# Tuning a minibinder against a Novosphingobium aspartic protease

The starting design is a 94-residue minibinder with helices and a three-stranded sheet, modelled against a TIGR02281 family clan AA aspartic protease from Novosphingobium. All structures and outcomes here are computed, and none comes from a measurement.

Target sequence: MIERDRPRLARGLRQTGYLGMLAAGLLLVGQLAYTAERSDAALELHRRPALSVSGGETIVPMASDGHFWVTAEVNGRELDFLIDTGATFTGIGRDAAEKLGIQPDPQQAPLELETANGVITATMGKIEALRFGNIEVRGLPVAVPQDTADDTQVIGMNLLSQLASWRVEGEKLVLVPKR

Starting binder: SKEEIFRRYLERFRRARSFREMQRVFEDAKRELSPEDYRELARRLVRELARIVKERIDPAFRVQIFVTTIDGRKTLVLKAITPEYILTFTLVID

This is the structural model for those sequences.
């Protein structure tokens, strides 16, 4: 029955127009990666549920890749972050930092910082404002990797520790800001 | 001359019309270069893949690129991210 699907098809047509082009291109590349499975390369498409705000809490559903992702506004621009409890500091890539006007002191000695991906060498900058859900953090120290090949945006413990609480309940990350 | 060699691989990669041709660039580089040079080139090739995906599919893609260990093997990861999807490309580079 098509009638019950019309409102979803109309919204789905706008999203399917966008997603249709993504899916067509990705399916072509994905089919080739699947047939070349012996090549040490793989391509996977994962769905990412939207976060929600309920009862003073930001709730981030786990993506199908097993990780928690948020889209945050950083100094007026949107960036996608992996939540990484193994990272001491929140990090952004050098290209993103430059575009955001975050300039670590070039005379500052690089620091070795632990992340879920091992130890990186970075210098520290500062995010003026970071927002997602009902969470806002201002003046947040941010690590900017020296290696330009490491282009990862991660939210680390220096942000999470500023919350009133954070916890994983099943496949949801629940974040509670301080007042 | 190292940068000239890298430019030749990058140009082959940009001209590739299939993923198999792109894979062949990685495979040739792994065979022909030192492990250290291969890892450096592989990172550049993955950045090119990210650019190609944004140009050919959707400029709104957000991209993260990093190295991690999966099943004891050093693996280069590209994640291309929209609000509703995450495309994950992995390449073993050890």
């Amino acid at each position: 029955m098509i009638e019950r699907d019309r409102p979803r098809l109309a919204r789905g047509l706008r999203q399917t127009g966008y997603l249709g082009m993504l899916a067509a291109g990705l399916l072509l590349v994905g089919q080739l990666a699947y047939t070349a499975e012996r090549s040490d390369a793989a391509l996977e498409l994962h769905r990412r549920p939207a976060l929600s705000v309920s009862g003073g809490e930001t709730i981030v559903p786990m993506a199908s890749d097993g990780h928690f992702w948020v889209t945050a506004e950083v100094n007026g621009r949107e960036l996608d972050f992996l939540i990484d409890t193994g990272a001491t500091f929140t990090g952004i890539g050098r290209d993103a930092a430059e575009k955001l006007g975050i300039q670590p002191d070039p005379q500052q000695a690089p620091l070795e910082l632990e992340t879920a991906n091992g130890v990186i060498t970075a210098t520290m900058g500062k995010i003026e404002a970071l927002r997602f859900g009902n969470i806002e953090v201002r003046g947040l120290p941010v690590a900017v990797p020296q290696d330009t090949a490491d282009d990862t945006q991660v939210i680390g413990m220096n942000l999470l520790s500023q919350l009133a609480s954070w916890r994983v309940e099943g496949e949801k990350l629940v974040l509670v800001p301080k007042r | 001359s190292k940068e000239e060699i890298f430019r030749r691989y990058l140009e082959r990669f940009r001209r590739a019309r299939s993923f198999r041709e792109m894979q062949r660039v990685f495979e040739d580089a792994k065979r022909e270069l030192s492990p250290e040079d291969y890892r450096e080139l592989a990172r550049r090739l993955v950045r090119e893949l990210a650019r190609i995906v944004k140009e050919r599919i959707d400029p709104a893609f957000r991209v993260q690129i990093f190295v991690t260990t999966i099943d004891g093997r050093k693996t280069l990861v590209l994640k291309a991210i929209t609000p509703e999807y995450i495309l994950t490309f992995t390449l073993v580079i050890d």

The binder's third strand pairs with the target backbone along D40, A42, E44 and H46. Its K79, I81 and I86 gather around target W69, while its first strand runs past target N117, D151 and T152.

Below, residues belong to the binder unless marked as the target's. Each mutant is built on and compared with the baseline, the best design so far.

## 1. T88->L

T88->L lowers predicted affinity, so the baseline stays. Leucine keeps the third strand's backbone pairing with target E44 and adds packing against target E44 and H46. However, the pose shifts, separating F19 from target L32 and Q64 from target W69. A larger, oily side chain may fit poorly beside these polar residues.

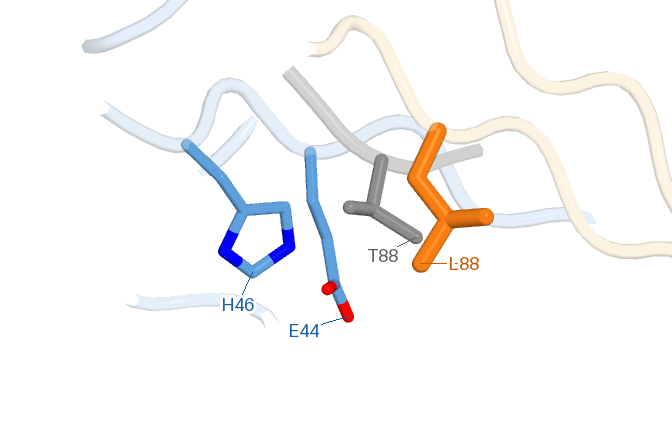
T88->L beside target E44 and H46, with the old side chain gray, the new one orange and target residues blue. Here and below, any dashes link polar atoms that lie close in one sampled model; the text follows the consensus of the predictions, so the two can differ.

## 2. F66->L/F89->M

F66->L/F89->M is a poorer predicted binder and is dropped. In the baseline, first-strand F66 rests on target N117 and T152, and third-strand F89 on target A41 and L43. The mutant has no reliable pose. Losing broad aromatic surfaces is a plausible cause, though either mutation could be responsible.

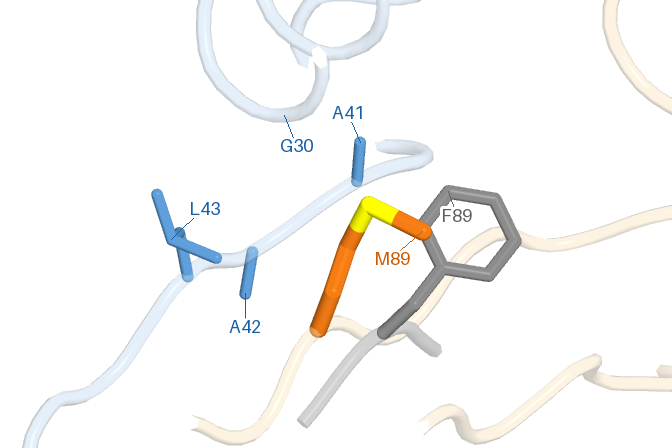
F89->M with target G30, A41, A42 and L43.

## 3. E27->K/Y85->F

E27->K/Y85->F performs about the same in silico and is not kept. In the second helix, E27 only grazes target S39, and lysine finds no lasting partner. On the third strand, phenylalanine packs against target L45 as tyrosine did, suggesting that the hydroxyl adds little in this baseline.

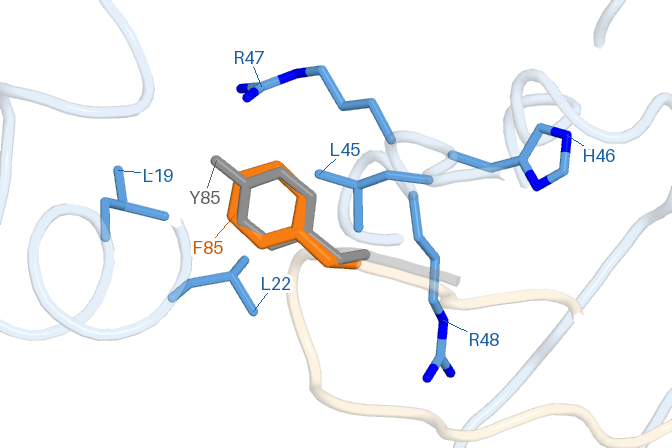
Y85->F with target L19, L22, L45, H46, R47 and R48.

## 4. F89->L

With F89->L alone, predicted affinity is lower, and phenylalanine stays. Leucine contacts target L26 in place of target A41 and L43, and the binder shifts. Being hydrophobic is evidently not enough here: the ring's size and shape probably help seat the strand.

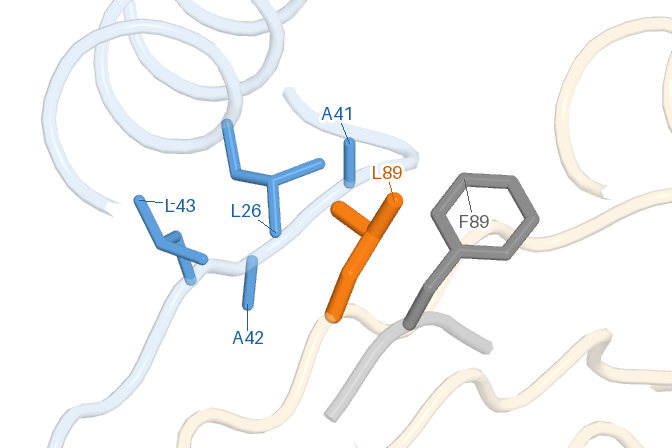
F89->L with target L26, A41, A42 and L43.

## 5. E84->L

E84->L leaves predicted affinity essentially unchanged and is set aside. This loop residue before the third strand bonds with target R48 backbone to backbone, which leucine does equally well. That likely explains why its charge is dispensable.

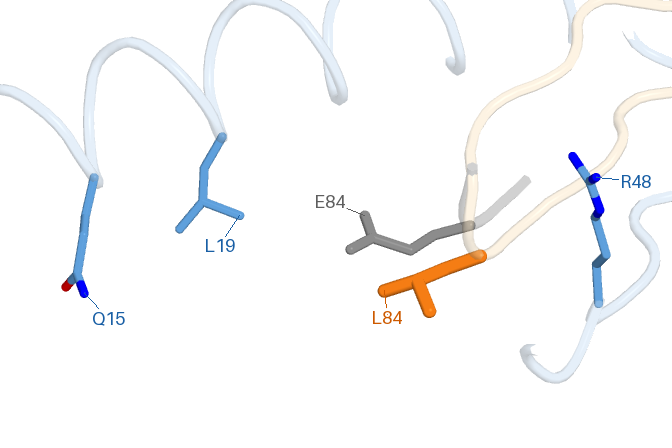
E84->L with target Q15, L19 and R48.

## 6. R47->M

R47->M is a comparable predicted binder, so the baseline holds. The third-helix arginine forms a salt bridge with target D95, bonds to the backbone of target T148 and packs on target A149. Methionine retains only the packing, and the pose moves. Those polar contacts appear to contribute little overall.

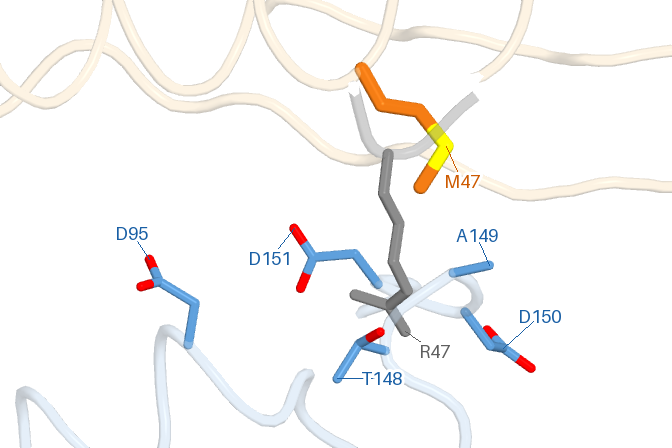
R47->M with target D95, T148, A149, D150 and D151.

## 7. V67->N/I86->Q

V67->N/I86->Q underperforms severely in silico and is discarded. First-strand V67 only brushes target N117, whereas third-strand I86 pairs with target H46 and packs against target R48 and W69. No dependable pose remains. Putting a polar amide against the tryptophan is the likelier problem, but the mutations are not tested separately.

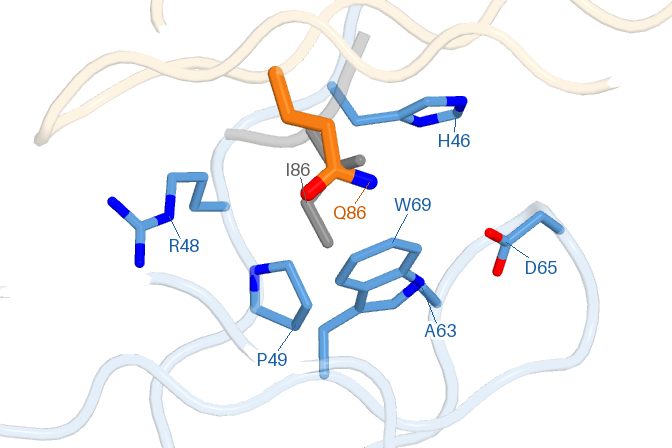
I86->Q with target H46, R48, P49, A63, D65 and W69.

## 8. T90->V

Predicted affinity holds level with T90->V, which is not adopted. Valine preserves the third strand's backbone bond to target A42 and adds packing there. Both side chains are beta-branched and similar in size, so they probably support the strand equally well.

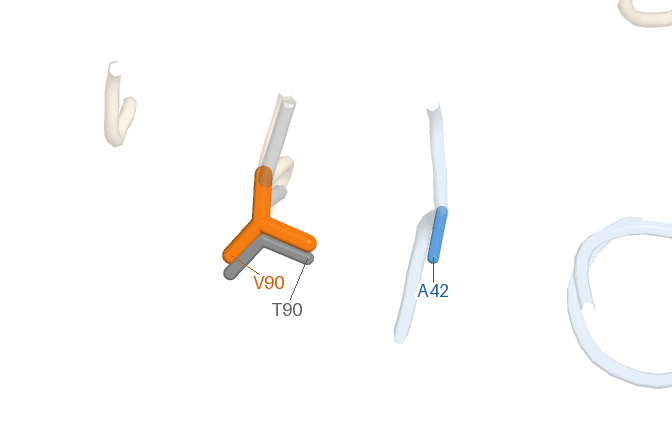
T90->V beside target A42.

## 9. K79->M/I86->D

K79->M/I86->D is a far poorer predicted binder and is rejected. Second-strand K79 normally bridges to target D65 and lies against target W69, which I86 also touches. The mutant cannot be placed with confidence. Removing a positive charge and adding a negative one near target D65 could be costly, as could losing the isoleucine's packing.

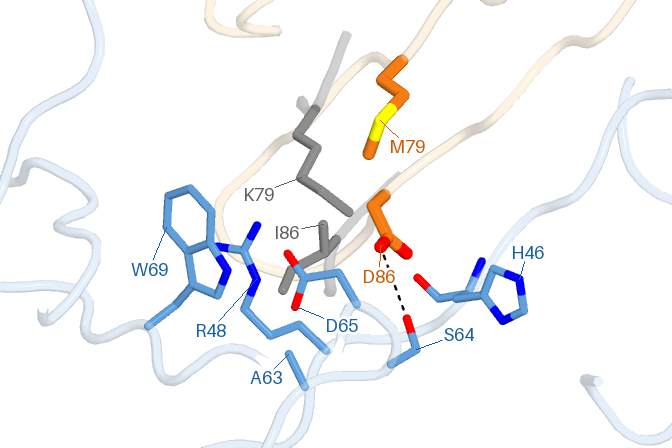
K79->M/I86->D with target H46, R48, A63, S64, D65 and W69.

## 10. T68->E

T68->E raises predicted affinity and becomes the baseline. The first-strand threonine's hydrogen bond to target N117 gives way to a glancing contact between glutamate and target H67. Elsewhere, T88 gains packing on target H46, and R47 loses its bond to target T148. Both shifts also occur in mutant 3 without benefit, so the contacts do not explain the gain.

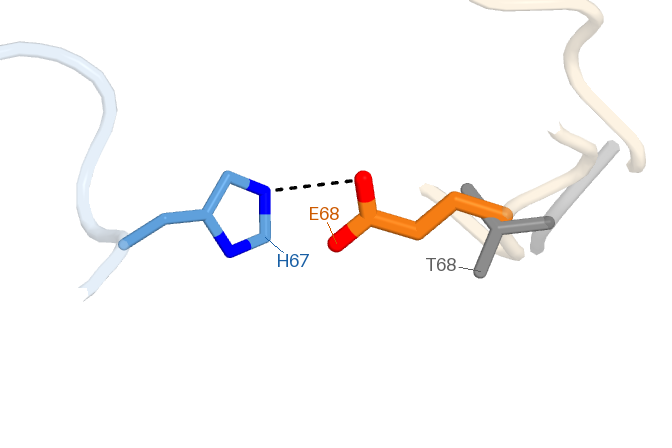
T68->E near target H67, with the old binder laid onto the new pose.

## 11. E84->Q/L87->F

Predicted affinity is much lower for E84->Q/L87->F, which is dropped. Q84 keeps the backbone bond to target R48, and third-strand F87 touches target L26 and L45 as leucine did. Yet the pose shifts, and Q23 loses a bond to the backbone of target A41. Since position 84 tolerated leucine, the bulkier ring at 87 is the likelier cause.

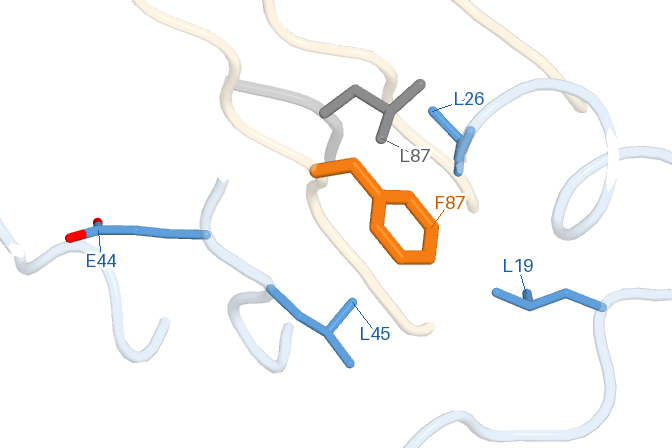
L87->F with target L19, L26, E44 and L45.

## 12. V67->S/T82->V

V67->S/T82->V outperforms the baseline in silico and replaces it. V67 made only faint contact with target A116, but the backbone of S67 bonds to target N117 and D150. At the end of the second strand, V82 gives up threonine's backbone bond to target R48. Meanwhile, E68 gains packing on target N117, and Y85 a hydrogen bond to target R47. The smaller serine may let the first strand settle closer, although the gain belongs to the pair.

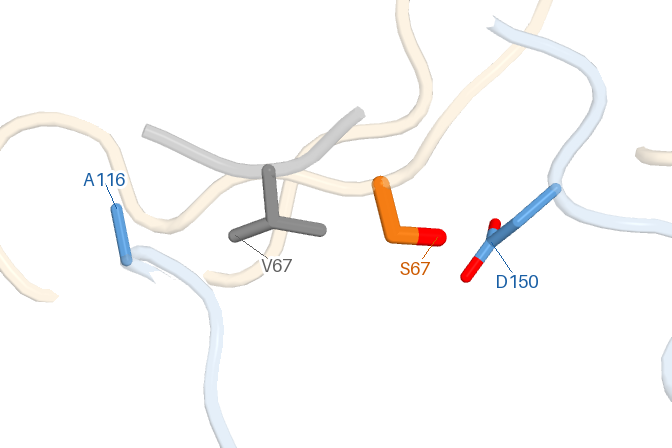
V67->S with target A116 and D150.

## 13. K79->M/Y85->M

K79->M/Y85->M sharply lowers predicted affinity and is not carried forward. M79 still packs on target W69 but cannot form the salt bridge to target D65. M85 keeps target L45 but loses tyrosine's packing and hydrogen bond with target R47, and T88 loses its contacts with target H46. Hydrophobic contact alone seems insufficient at one or both positions.

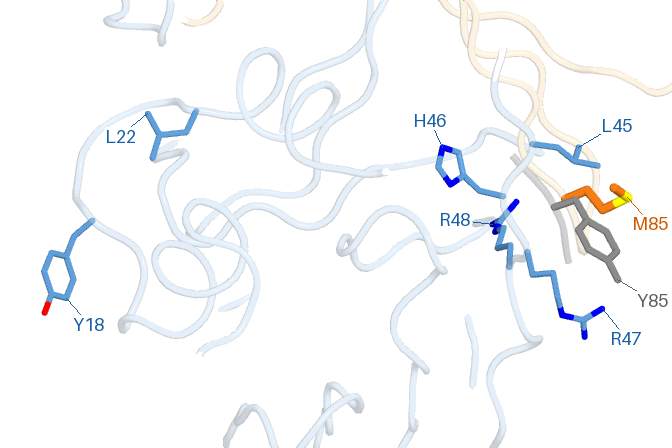
Y85->M with target Y18, L22, L45, H46, R47 and R48.

## 14. R62->H/T88->H

R62->H/T88->H is a much poorer predicted binder, leaving the baseline in place. On the first strand, H62 trades arginine's salt bridge with target D80 for a bond to that residue's backbone and packing on target Q153. H88 keeps the strand pairing but loses threonine's hydrogen bond to target H46. The pose shifts, detaching F19 and Q23 from target A41. Either the lost charge or extra bulk at 88, as in mutant 1, could be responsible.

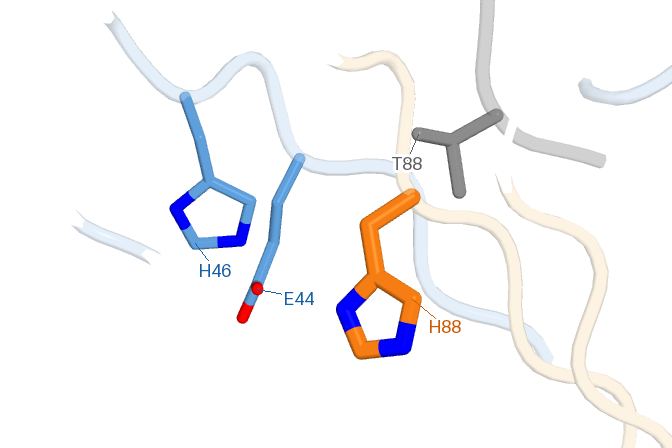
T88->H beside target E44 and H46, with the old binder laid onto the new pose.

## 15. F66->R/L87->N

F66->R/L87->N underperforms by a wide margin in silico and is discarded. In this baseline, F66 packs on target T152 and L87 on target L43, while the mutant yields no trustworthy pose. Charged or polar groups probably suit these packing sites poorly, though their separate effects are unknown.

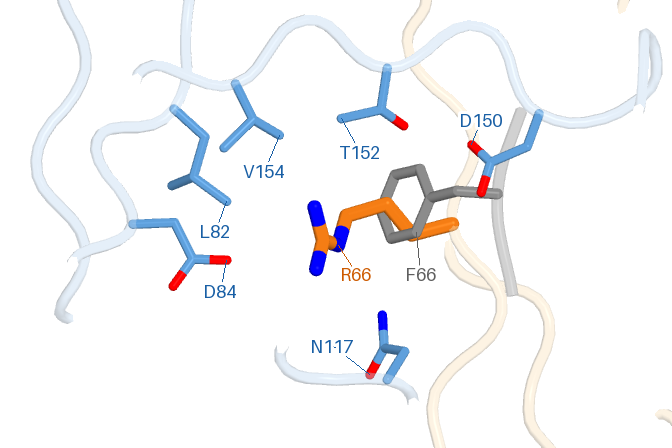
F66->R with target L82, D84, N117, D150, T152 and V154.

## 16. F61->E

F61->E gives much lower predicted affinity, so phenylalanine stays. F61, in the loop before the first strand, has no persistent target contact in this baseline. Glutamate bridges to target K99 but also approaches the like-charged target D151. The pose moves, breaking second-helix contacts with target D40 and A41. Repulsion or a disturbed loop may outweigh the new salt bridge.

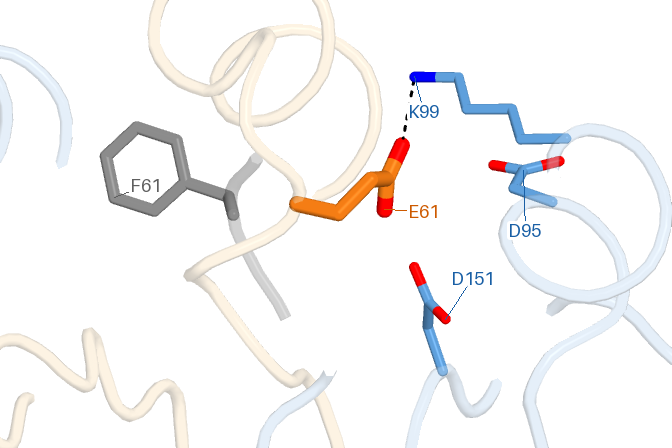
F61->E near target D95, K99 and D151, with the old binder laid onto the new pose.

## 17. V63->P/V82->N

Predicted affinity is higher for V63->P/V82->N, which becomes the baseline. Neither valine nor proline at first-strand position 63 steadily touches the target. N82 restores the backbone bond to target R48. I81 also gains packing on target R48 and F66 on target D150, while Q64 leaves target W69. Asparagine may suit the turn, and proline may stiffen the chain, but neither is tested alone.

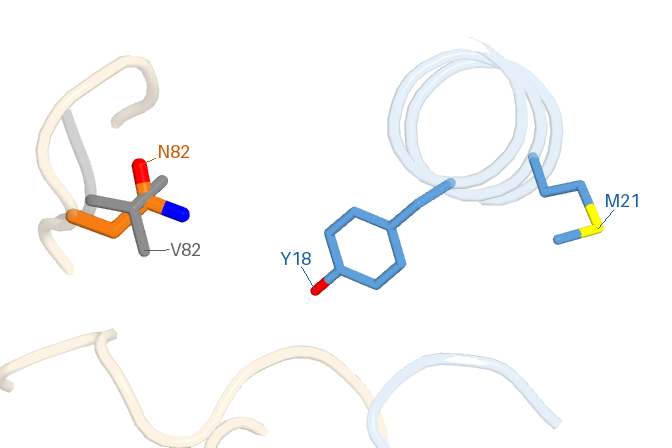
V82->N with target Y18 and M21.

## The resulting design

The best design carries V63->P/V67->S/T68->E/T82->N, with position 82 passing through valine. It is a far better predicted binder than the start, and its interface is modelled with confidence.

Final binder: SKEEIFRRYLERFRRARSFREMQRVFEDAKRELSPEDYRELARRLVRELARIVKERIDPAFRPQIFSETIDGRKTLVLKAINPEYILTFTLVID

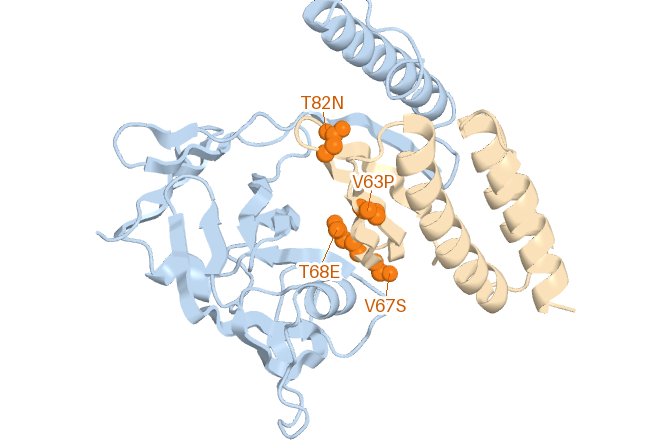
The whole final complex, with the target pale blue, the binder pale orange and side chains that differ from the start as orange spheres.

## What this target wants

The predictions favor a binder whose residues 84 to 92 pair with the backbone of target D40 to R48. Along this stretch they favor F89 against target A41 and L43, a medium hydrophobic residue at 87, and a small threonine at 88 beside target H46. Positions 84 and 90 are more forgiving.

Around target W69, the favored arrangement is hydrophobic I81 and I86, with positively charged K79 reaching target D65. R62 meets the acidic target E78 and D80, F66 covers target D150 and T152, and aromatic Y85 lies on target L45 and R47. Small S67, acidic E68, P63 and N82 complete the preferred design. Apart from E68, the evidence for the residues in this group comes from paired mutations or modelled contacts alone.

The predictions argue against leucine at 88 or 89 and glutamate at 61. Less certainly, they disfavor polar residues at 86 and 87, a ring at 87 or 88, and loss of the ring at 66 or the charges at 62 and 79. A new local contact is seldom a gain when it comes with a displaced binder.